# Designing an antibody Fv against an interleukin-8-like protein

The target is an interleukin-8-like protein from Elasmobranchii.

Target sequence: MNSKITVTVIAFFILYLSPTQCTLTIRSRVEPRCQCINYVSEPINPCRMKDIEILPISPHCSQVEVIITLKDGTKVCVDPEASWVKPMIDRLLVQN

Starting Fv, with heavy (H:) and light (L:) chains each numbered sequentially: VH: EVQLVESGGVLVKPGGSLKLSCAASGFKFDFLHMSWVRQTPEKRLEWVATINNDGSYKYYTDDVKGRFTVSRDNARNNLFLQMSHLRSEDTGIYYCSRIYLGLTLDFWGRGTTLTVSS VL: DIQMTQSPTSLSVSVGETVTITCRISENINKKLAWYQQKEGKSPQLLVYAASNLEDGVPSRFSGSGSGTQYSLKINSLQSEDFGNYYCQHEKNLPLTFGGGTKVEIK

Structure prediction before any mutation:
Amino acid sequence: MNSKITVTVIAFFILYLSPTQCTLTIRSRVEPRCQCINYVSEPINPCRMKDIEILPISPHCSQVEVIITLKDGTKVCVDPEASWVKPMIDRLLVQN
Amino acid sequence: EVQLVESGGVLVKPGGSLKLSCAASGFKFDFLHMSWVRQTPEKRLEWVATINNDGSYKYYTDDVKGRFTVSRDNARNNLFLQMSHLRSEDTGIYYCSRIYLGLTLDFWGRGTTLTVSS
Amino acid sequence: DIQMTQSPTSLSVSVGETVTITCRISENINKKLAWYQQKEGKSPQLLVYAASNLEDGVPSRFSGSGSGTQYSLKINSLQSEDFGNYYCQHEKNLPLTFGGGTKVEIK
């Protein structure tokens, strides 16, 4: 085992041992109408999520909506002010 | 680290015009709504204006409609408040603030002081 | 506009006392309420959102409670760094309105 194999194994090991790095994208788009009818109140494991959409307020929707697409394709609305939601969104909004 | 830095507040005579600026850093500026809130000399807080993330919607308190215009430059992470026909009642400290996804003002800048006096 | 009535207007208290500030609202805001602290010479800082959720980094001696049209901010065992002005704000819809503020002074 030489240094190149050791470096590759360590890098590979680090990538597979970082389960908190579940791939989750966040995006924003403007919609003229409210899209959410029902809201999920229970916390959702971030690793079940595929992407998060932020829909801003508009003249026809006076509230911001957060829509999560799960990995199984299901779309759910969540309260952006729920105690489990804000910290997750804050991490996704950080810019290095 | 989230930072919001306002500038442009000065002494202006009644009827004058002024543009305030707010430089934002440390977050995806173009994802979030931004607001201007002012604090009167009596320490009361008054919401002034809100602009949505891409600038397509703008909202104003009734007192300032027709006199103030909020705008943003998402390429440079700047928020602006263009003010005209200034009155003594516009005197105060002007804060830019970040709106977390609902209507929570979760970060406030340092403030810039506008004095409207003859 | 949603009217916000904050009480008391001022408090003079000793370190270690428990403080309660109340905000009454002209309509049901369904826990859409925030609390802010403003120390002398500083900008406001978020303490509580959604009536009872503590912002990250805020000491656990602060707590928010309430529902409907009445909400409270409680400071258990007040510290010397806690003096300043406190404001409530509804988060229900635009226009945003604030309570008139509560000045907390160390006796």

All structures and binding effects described here are computed predictions, not measurements.

## CDR-H1 and CDR-L3

The first candidate, H:F31V, leaves predicted binding essentially unchanged. H:Phe31 lies across the target's Ile26, Arg27, Ser28 and Leu93, whereas the smaller valine reaches only Leu93. Nearby, H:Lys28 gives up hydrogen bonds to the target backbone and meets the target's Asn96. These losses carry no clear cost here, and the starting design remains the running best.

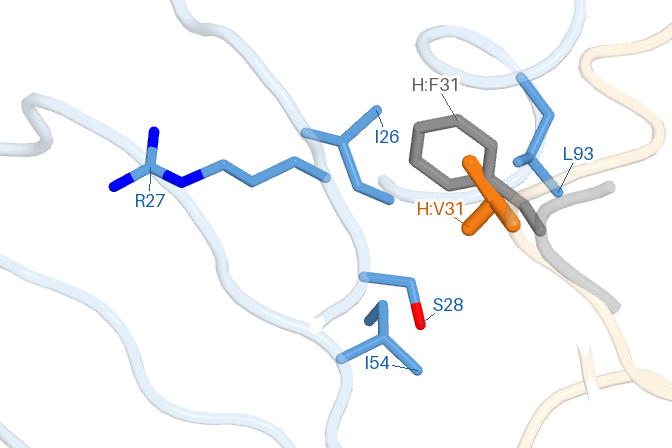
H:F31V beside the target's Ile26, Arg27, Ser28 and Leu93, with the old side chain gray, the new one orange and target residues blue. In every panel, a dashed line is a polar contact in that particular model; the text counts only contacts that most of the models share.

With L:L94T, predicted binding is improved. The leucine rests against the target's Ile57, while threonine makes no lasting contact. Contacts do not explain the gain, though a smaller residue may suit CDR-L3 better. This candidate becomes the running best.

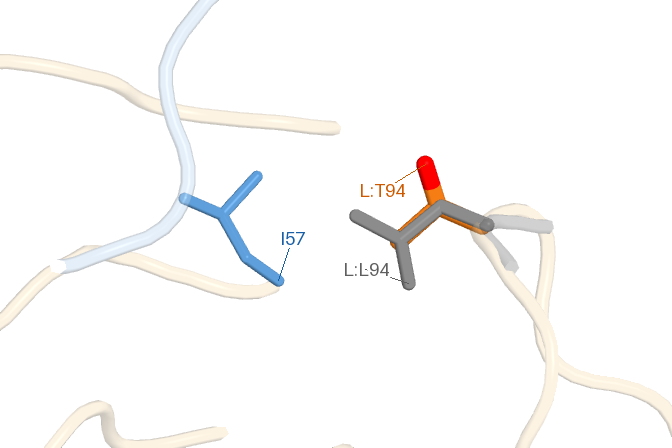
L:L94T near the target's Ile57.

## CDR-H2 and its neighbours

H:N53F reduces predicted binding and is dropped. Asparagine hydrogen-bonds to the target's Ser28 and touches Pro56. Phenylalanine keeps Pro56 and reaches Val30, but cannot form that bond. H:His33 also leaves the target's Ile57, and H:Tyr100 stops packing against Pro80, suggesting that the ring disturbs the wider fit.

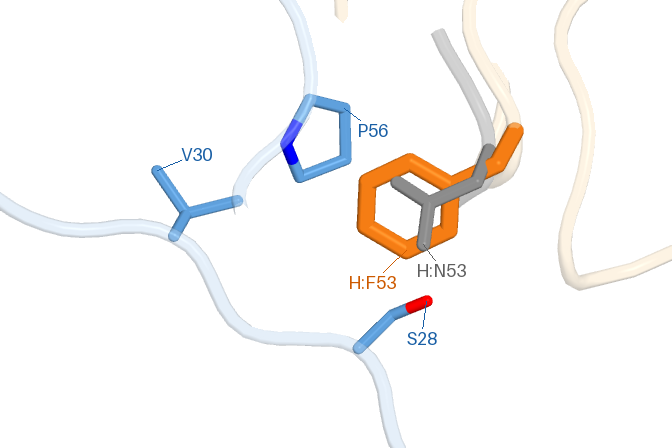
H:N53F with the target's Ser28, Val30 and Pro56.

Predicted binding is about unchanged by H:F31L+H:Y57G+H:R98Y+L:K32R. H:Leu31 retains only the target's Arg27 and Leu93, H:Gly57 loses Ser58 and Pro59, and H:Tyr98 loses the salt bridge to Asp90. Meanwhile, L:Arg32 pairs with the target's Asp79 as well as Glu81. Gains and losses may cancel, and none of the mutations is kept.

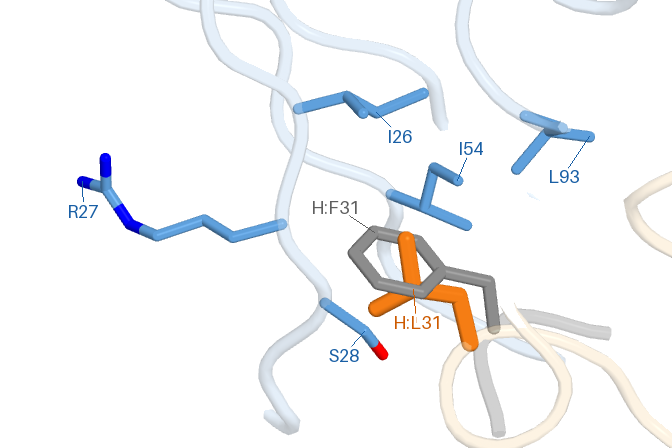
H:F31L with the target's Ile26, Arg27, Ser28 and Leu93.

H:N52E greatly reduces predicted binding and is discarded. The asparagine only grazes the target's Ile57, yet with glutamate the complex cannot be placed reliably. A longer, charged side chain may fit poorly beside this largely nonpolar loop, but there are no trustworthy new contacts to confirm it.

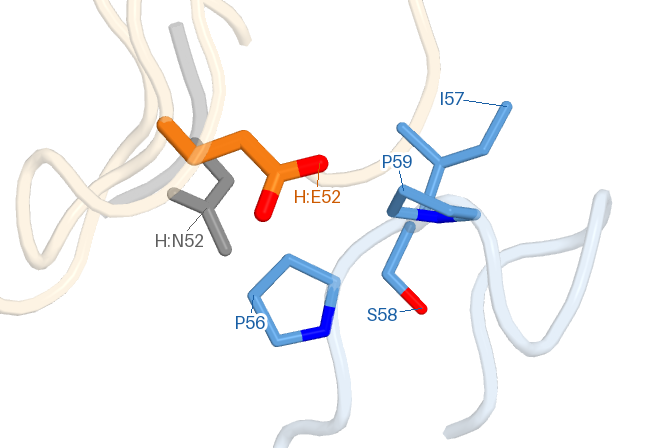
H:N52E by the target's loop from Pro56 to Pro59.

After H:Y57H, predicted binding is effectively unchanged. Tyrosine covers the target's Ser58 and Pro59, and histidine keeps just Pro59. The full tyrosine ring therefore seems dispensable, but the running best stays as it is.

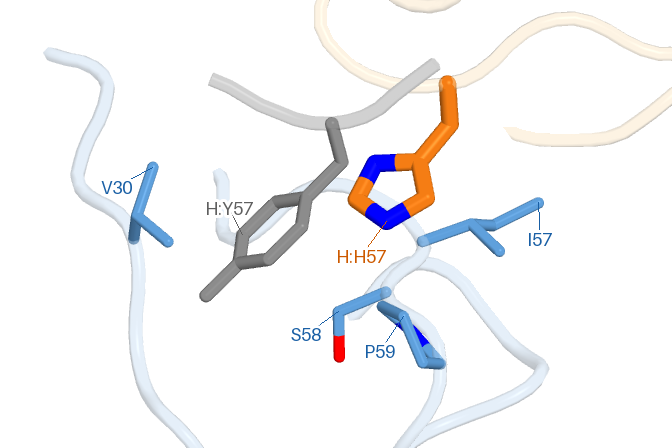
H:Y57H near the target's Ile57, Ser58 and Pro59.

## CDR-H3 and the surrounding loops

The pair H:L32Y+L:Y49A sharply reduces predicted binding and is not kept. H:Leu32 had touched the target's Leu93, and the framework residue L:Tyr49 had lain against Glu81 and Lys86. No dependable binding arrangement emerges afterwards. Added bulk at the first site or the missing ring at the second could be responsible.

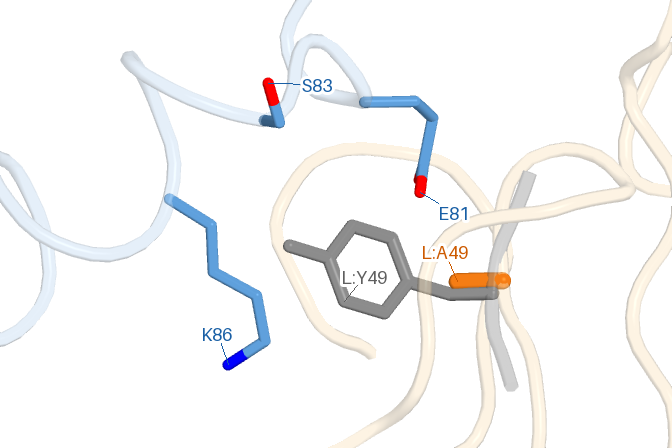
L:Y49A with the target's Glu81, Ser83 and Lys86.

Predicted binding is reduced with H:L101M+L:E55A, so both are set aside. H:Leu101 sits among the target's hydrophobic Ile54, Val64, Pro80 and Ile89, and methionine keeps all but Val64. Alanine removes L:Glu55's salt bridge to the target's Lys86, along with its closeness to the like-charged Asp90. The lost bridge is a plausible cause, although it is not tested alone.

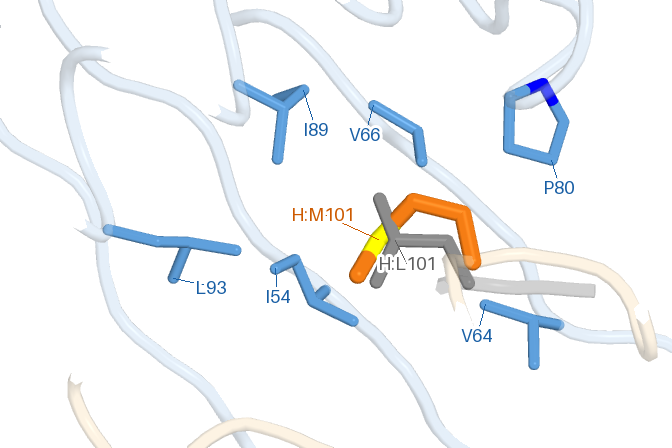
H:L101M among the target's Ile54, Val64, Pro80 and Ile89.

For H:L32N+H:D54S+H:Y57I+H:L101P, predicted binding is reduced, and the running best stands. The Fv docks differently: H:Asn32 leaves the target's Leu93, H:Ser54 hydrogen-bonds to Gln35, and H:Ile57 meets Gln35 and Ile67. H:Pro101 no longer engages the hydrophobic patch. Removing these leucines may weaken the anchoring of the original orientation.

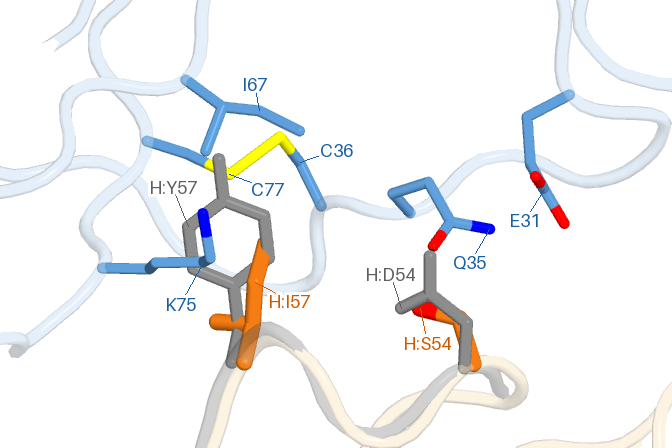
H:Y57I and H:D54S near the target's Gln35 and Ile67, with the old binder laid onto the new pose.

H:N53Y+H:D54N+H:L101W+H:L103F reduces predicted binding and is not carried forward. Like phenylalanine earlier, H:Tyr53 exchanges the bond to the target's Ser28 for contact with Val30. H:Asn54 stays clear of the target, and H:Phe103 preserves contact with its Ile57. H:Trp101 keeps the target's Val64 and Pro80 but loses Ile54 and Ile89, while H:Tyr100 lets go of Pro80. Together, the larger rings may prevent close seating.

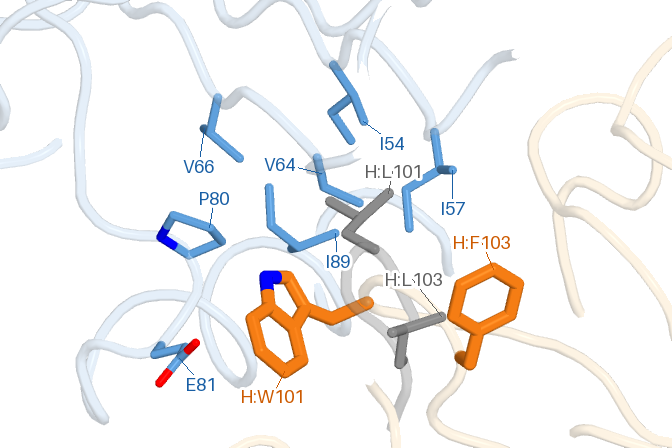
H:L101W and H:L103F with the target's Ile54, Ile57, Val64, Pro80 and Ile89.

## CDR-L3 and CDR-H1 revisited

L:T94G improves predicted binding and gives the new running best. Neither residue holds a contact with the target, and H:Leu101 even loses the target's Ile89. The cause is unclear, but the progression from leucine to threonine to glycine suggests a preference for less bulk or a more flexible backbone.

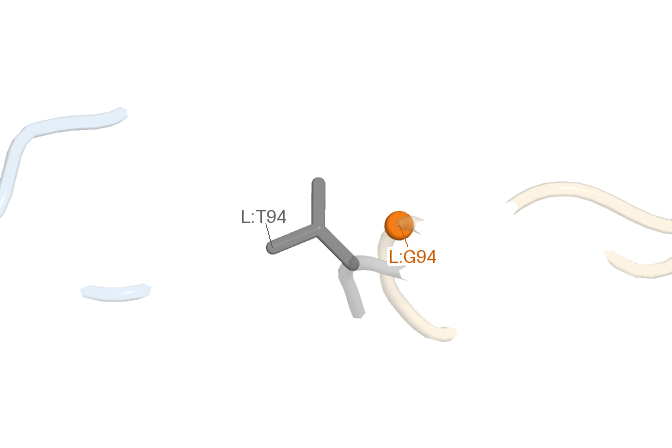
L:T94G, with no target residue close enough to be drawn.

Applied to this running best, H:F31V reduces predicted binding. As before, valine keeps the target's Leu93 and abandons Ile26, Arg27 and Ser28. The same lost packing was tolerated in the starting design, so its value appears to depend on the rest of the Fv. Phenylalanine stays.

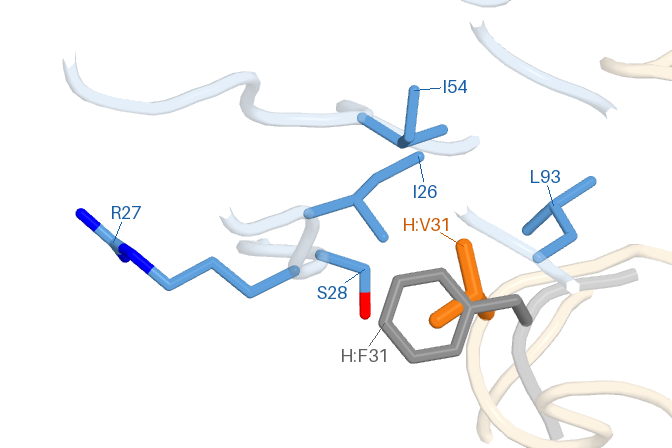
H:F31V again, beside the target's Ile26, Arg27, Ser28 and Leu93.

## The heavy-chain loops

Predicted binding is improved by H:L101V+H:T104Y, and both join the running best. H:Val101 keeps the target's Val64 and trades Ile54 for Pro80. H:Tyr104 hydrogen-bonds to the target's Glu81, as threonine did, and adds packing against it. L:Glu91 also ceases to sit close to that acid. Better packing and less repulsion may both help, though neither mutation can be credited alone.

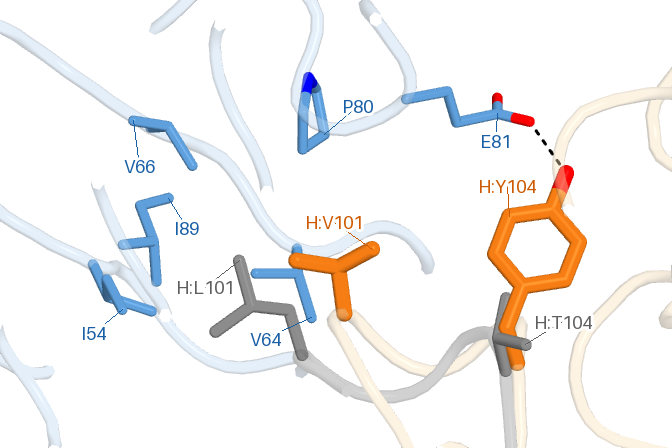
H:L101V and H:T104Y with the target's Ile54, Val64, Pro80 and Glu81.

With H:G26A+H:F27L+H:Y57V+H:R98N, predicted binding is improved, and this becomes the running best. H:Ala26 preserves a backbone hydrogen bond to the target's Gln95, H:Leu27 remains peripheral, and H:Val57 still covers the target's Ile57 through Pro59. H:Asn98 gives up the salt bridge to the target's Asp90, and H:Asn53 loses its bond to Ser28. New packing, of H:Val2 against the target's Val94 and H:Ser56 against Pro59, may compensate.

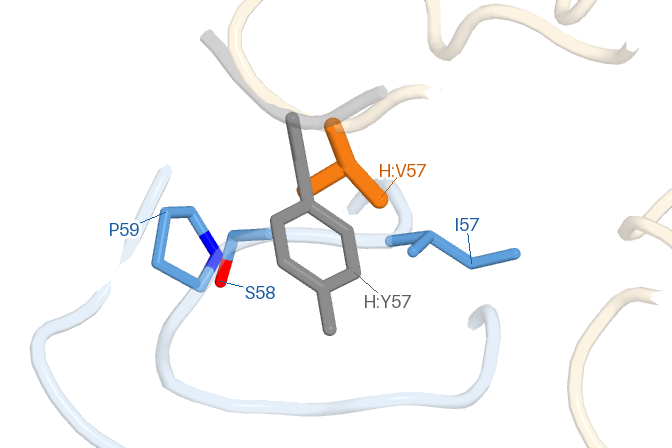
H:Y57V against the target's Ile57, Ser58 and Pro59.

H:Y104R reduces predicted binding, so tyrosine is retained. Arginine might seem a natural partner for the target's Glu81, but it only brushes that residue and Lys86, losing tyrosine's hydrogen bond and packing. L:Glu91 again lies near the target's Glu81, H:Tyr100 releases Pro80, and H:Val101 releases Val64. The ring probably helps seat the whole loop.

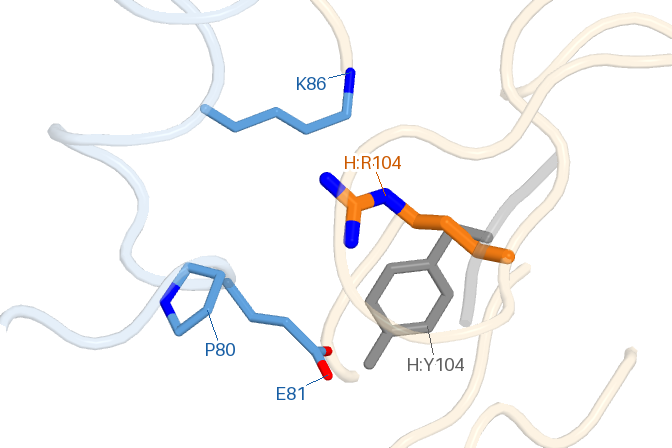
H:Y104R with the target's Pro80, Glu81 and Lys86.

## The interface as a whole

The best design carries H:G26A+H:F27L+H:Y57V+H:R98N+H:L101V+H:T104Y+L:L94G. Its predicted binding is greatly improved over the start, and its interface is modelled with confidence.

Final sequence: VH: EVQLVESGGVLVKPGGSLKLSCAASALKFDFLHMSWVRQTPEKRLEWVATINNDGSVKYYTDDVKGRFTVSRDNARNNLFLQMSHLRSEDTGIYYCSNIYVGLYLDFWGRGTTLTVSS VL: DIQMTQSPTSLSVSVGETVTITCRISENINKKLAWYQQKEGKSPQLLVYAASNLEDGVPSRFSGSGSGTQYSLKINSLQSEDFGNYYCQHEKNGPLTFGGGTKVEIK

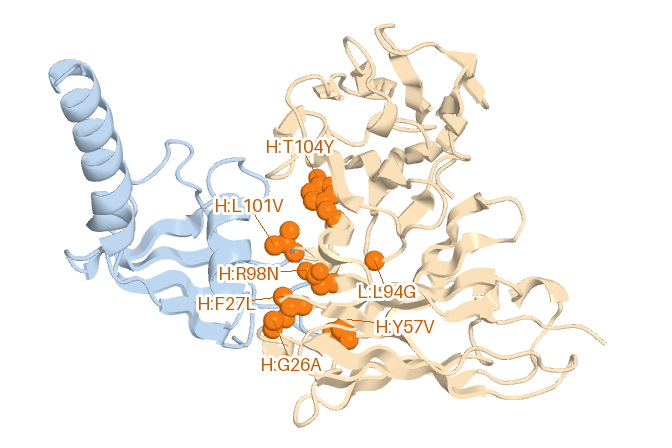
The final complex, with the target pale blue, the binder pale orange and side chains that differ from the start as orange spheres.

The predictions favor a compact hydrophobic residue at H:101, against the target's Val64 and Pro80, and tyrosine at H:104 to bond with and cover Glu81. Between the target's Pro80, Lys86 and Ile89 sits H:Tyr100, a central contact that was never mutated. The favored designs also retain complementary charges, with H:Asp106 and L:Glu55 at the target's Lys86, and L:Lys32 at Glu81. A salt bridge to the target's Asp90 appears optional.

Elsewhere, the predictions favor phenylalanine at H:31 over the target's Ile26 to Ser28 and Leu93, asparagines at H:52 and H:53 along its Pro56–Ile57 loop, and glycine at L:94. Valine is enough at H:57. They disfavor glutamate at H:52, aromatic rings at H:53 and arginine at H:104. Replacing H:Leu32, L:Tyr49 or L:Glu55, or putting methionine, proline or tryptophan at H:101, also looks risky, although those mutations were only tried in combination.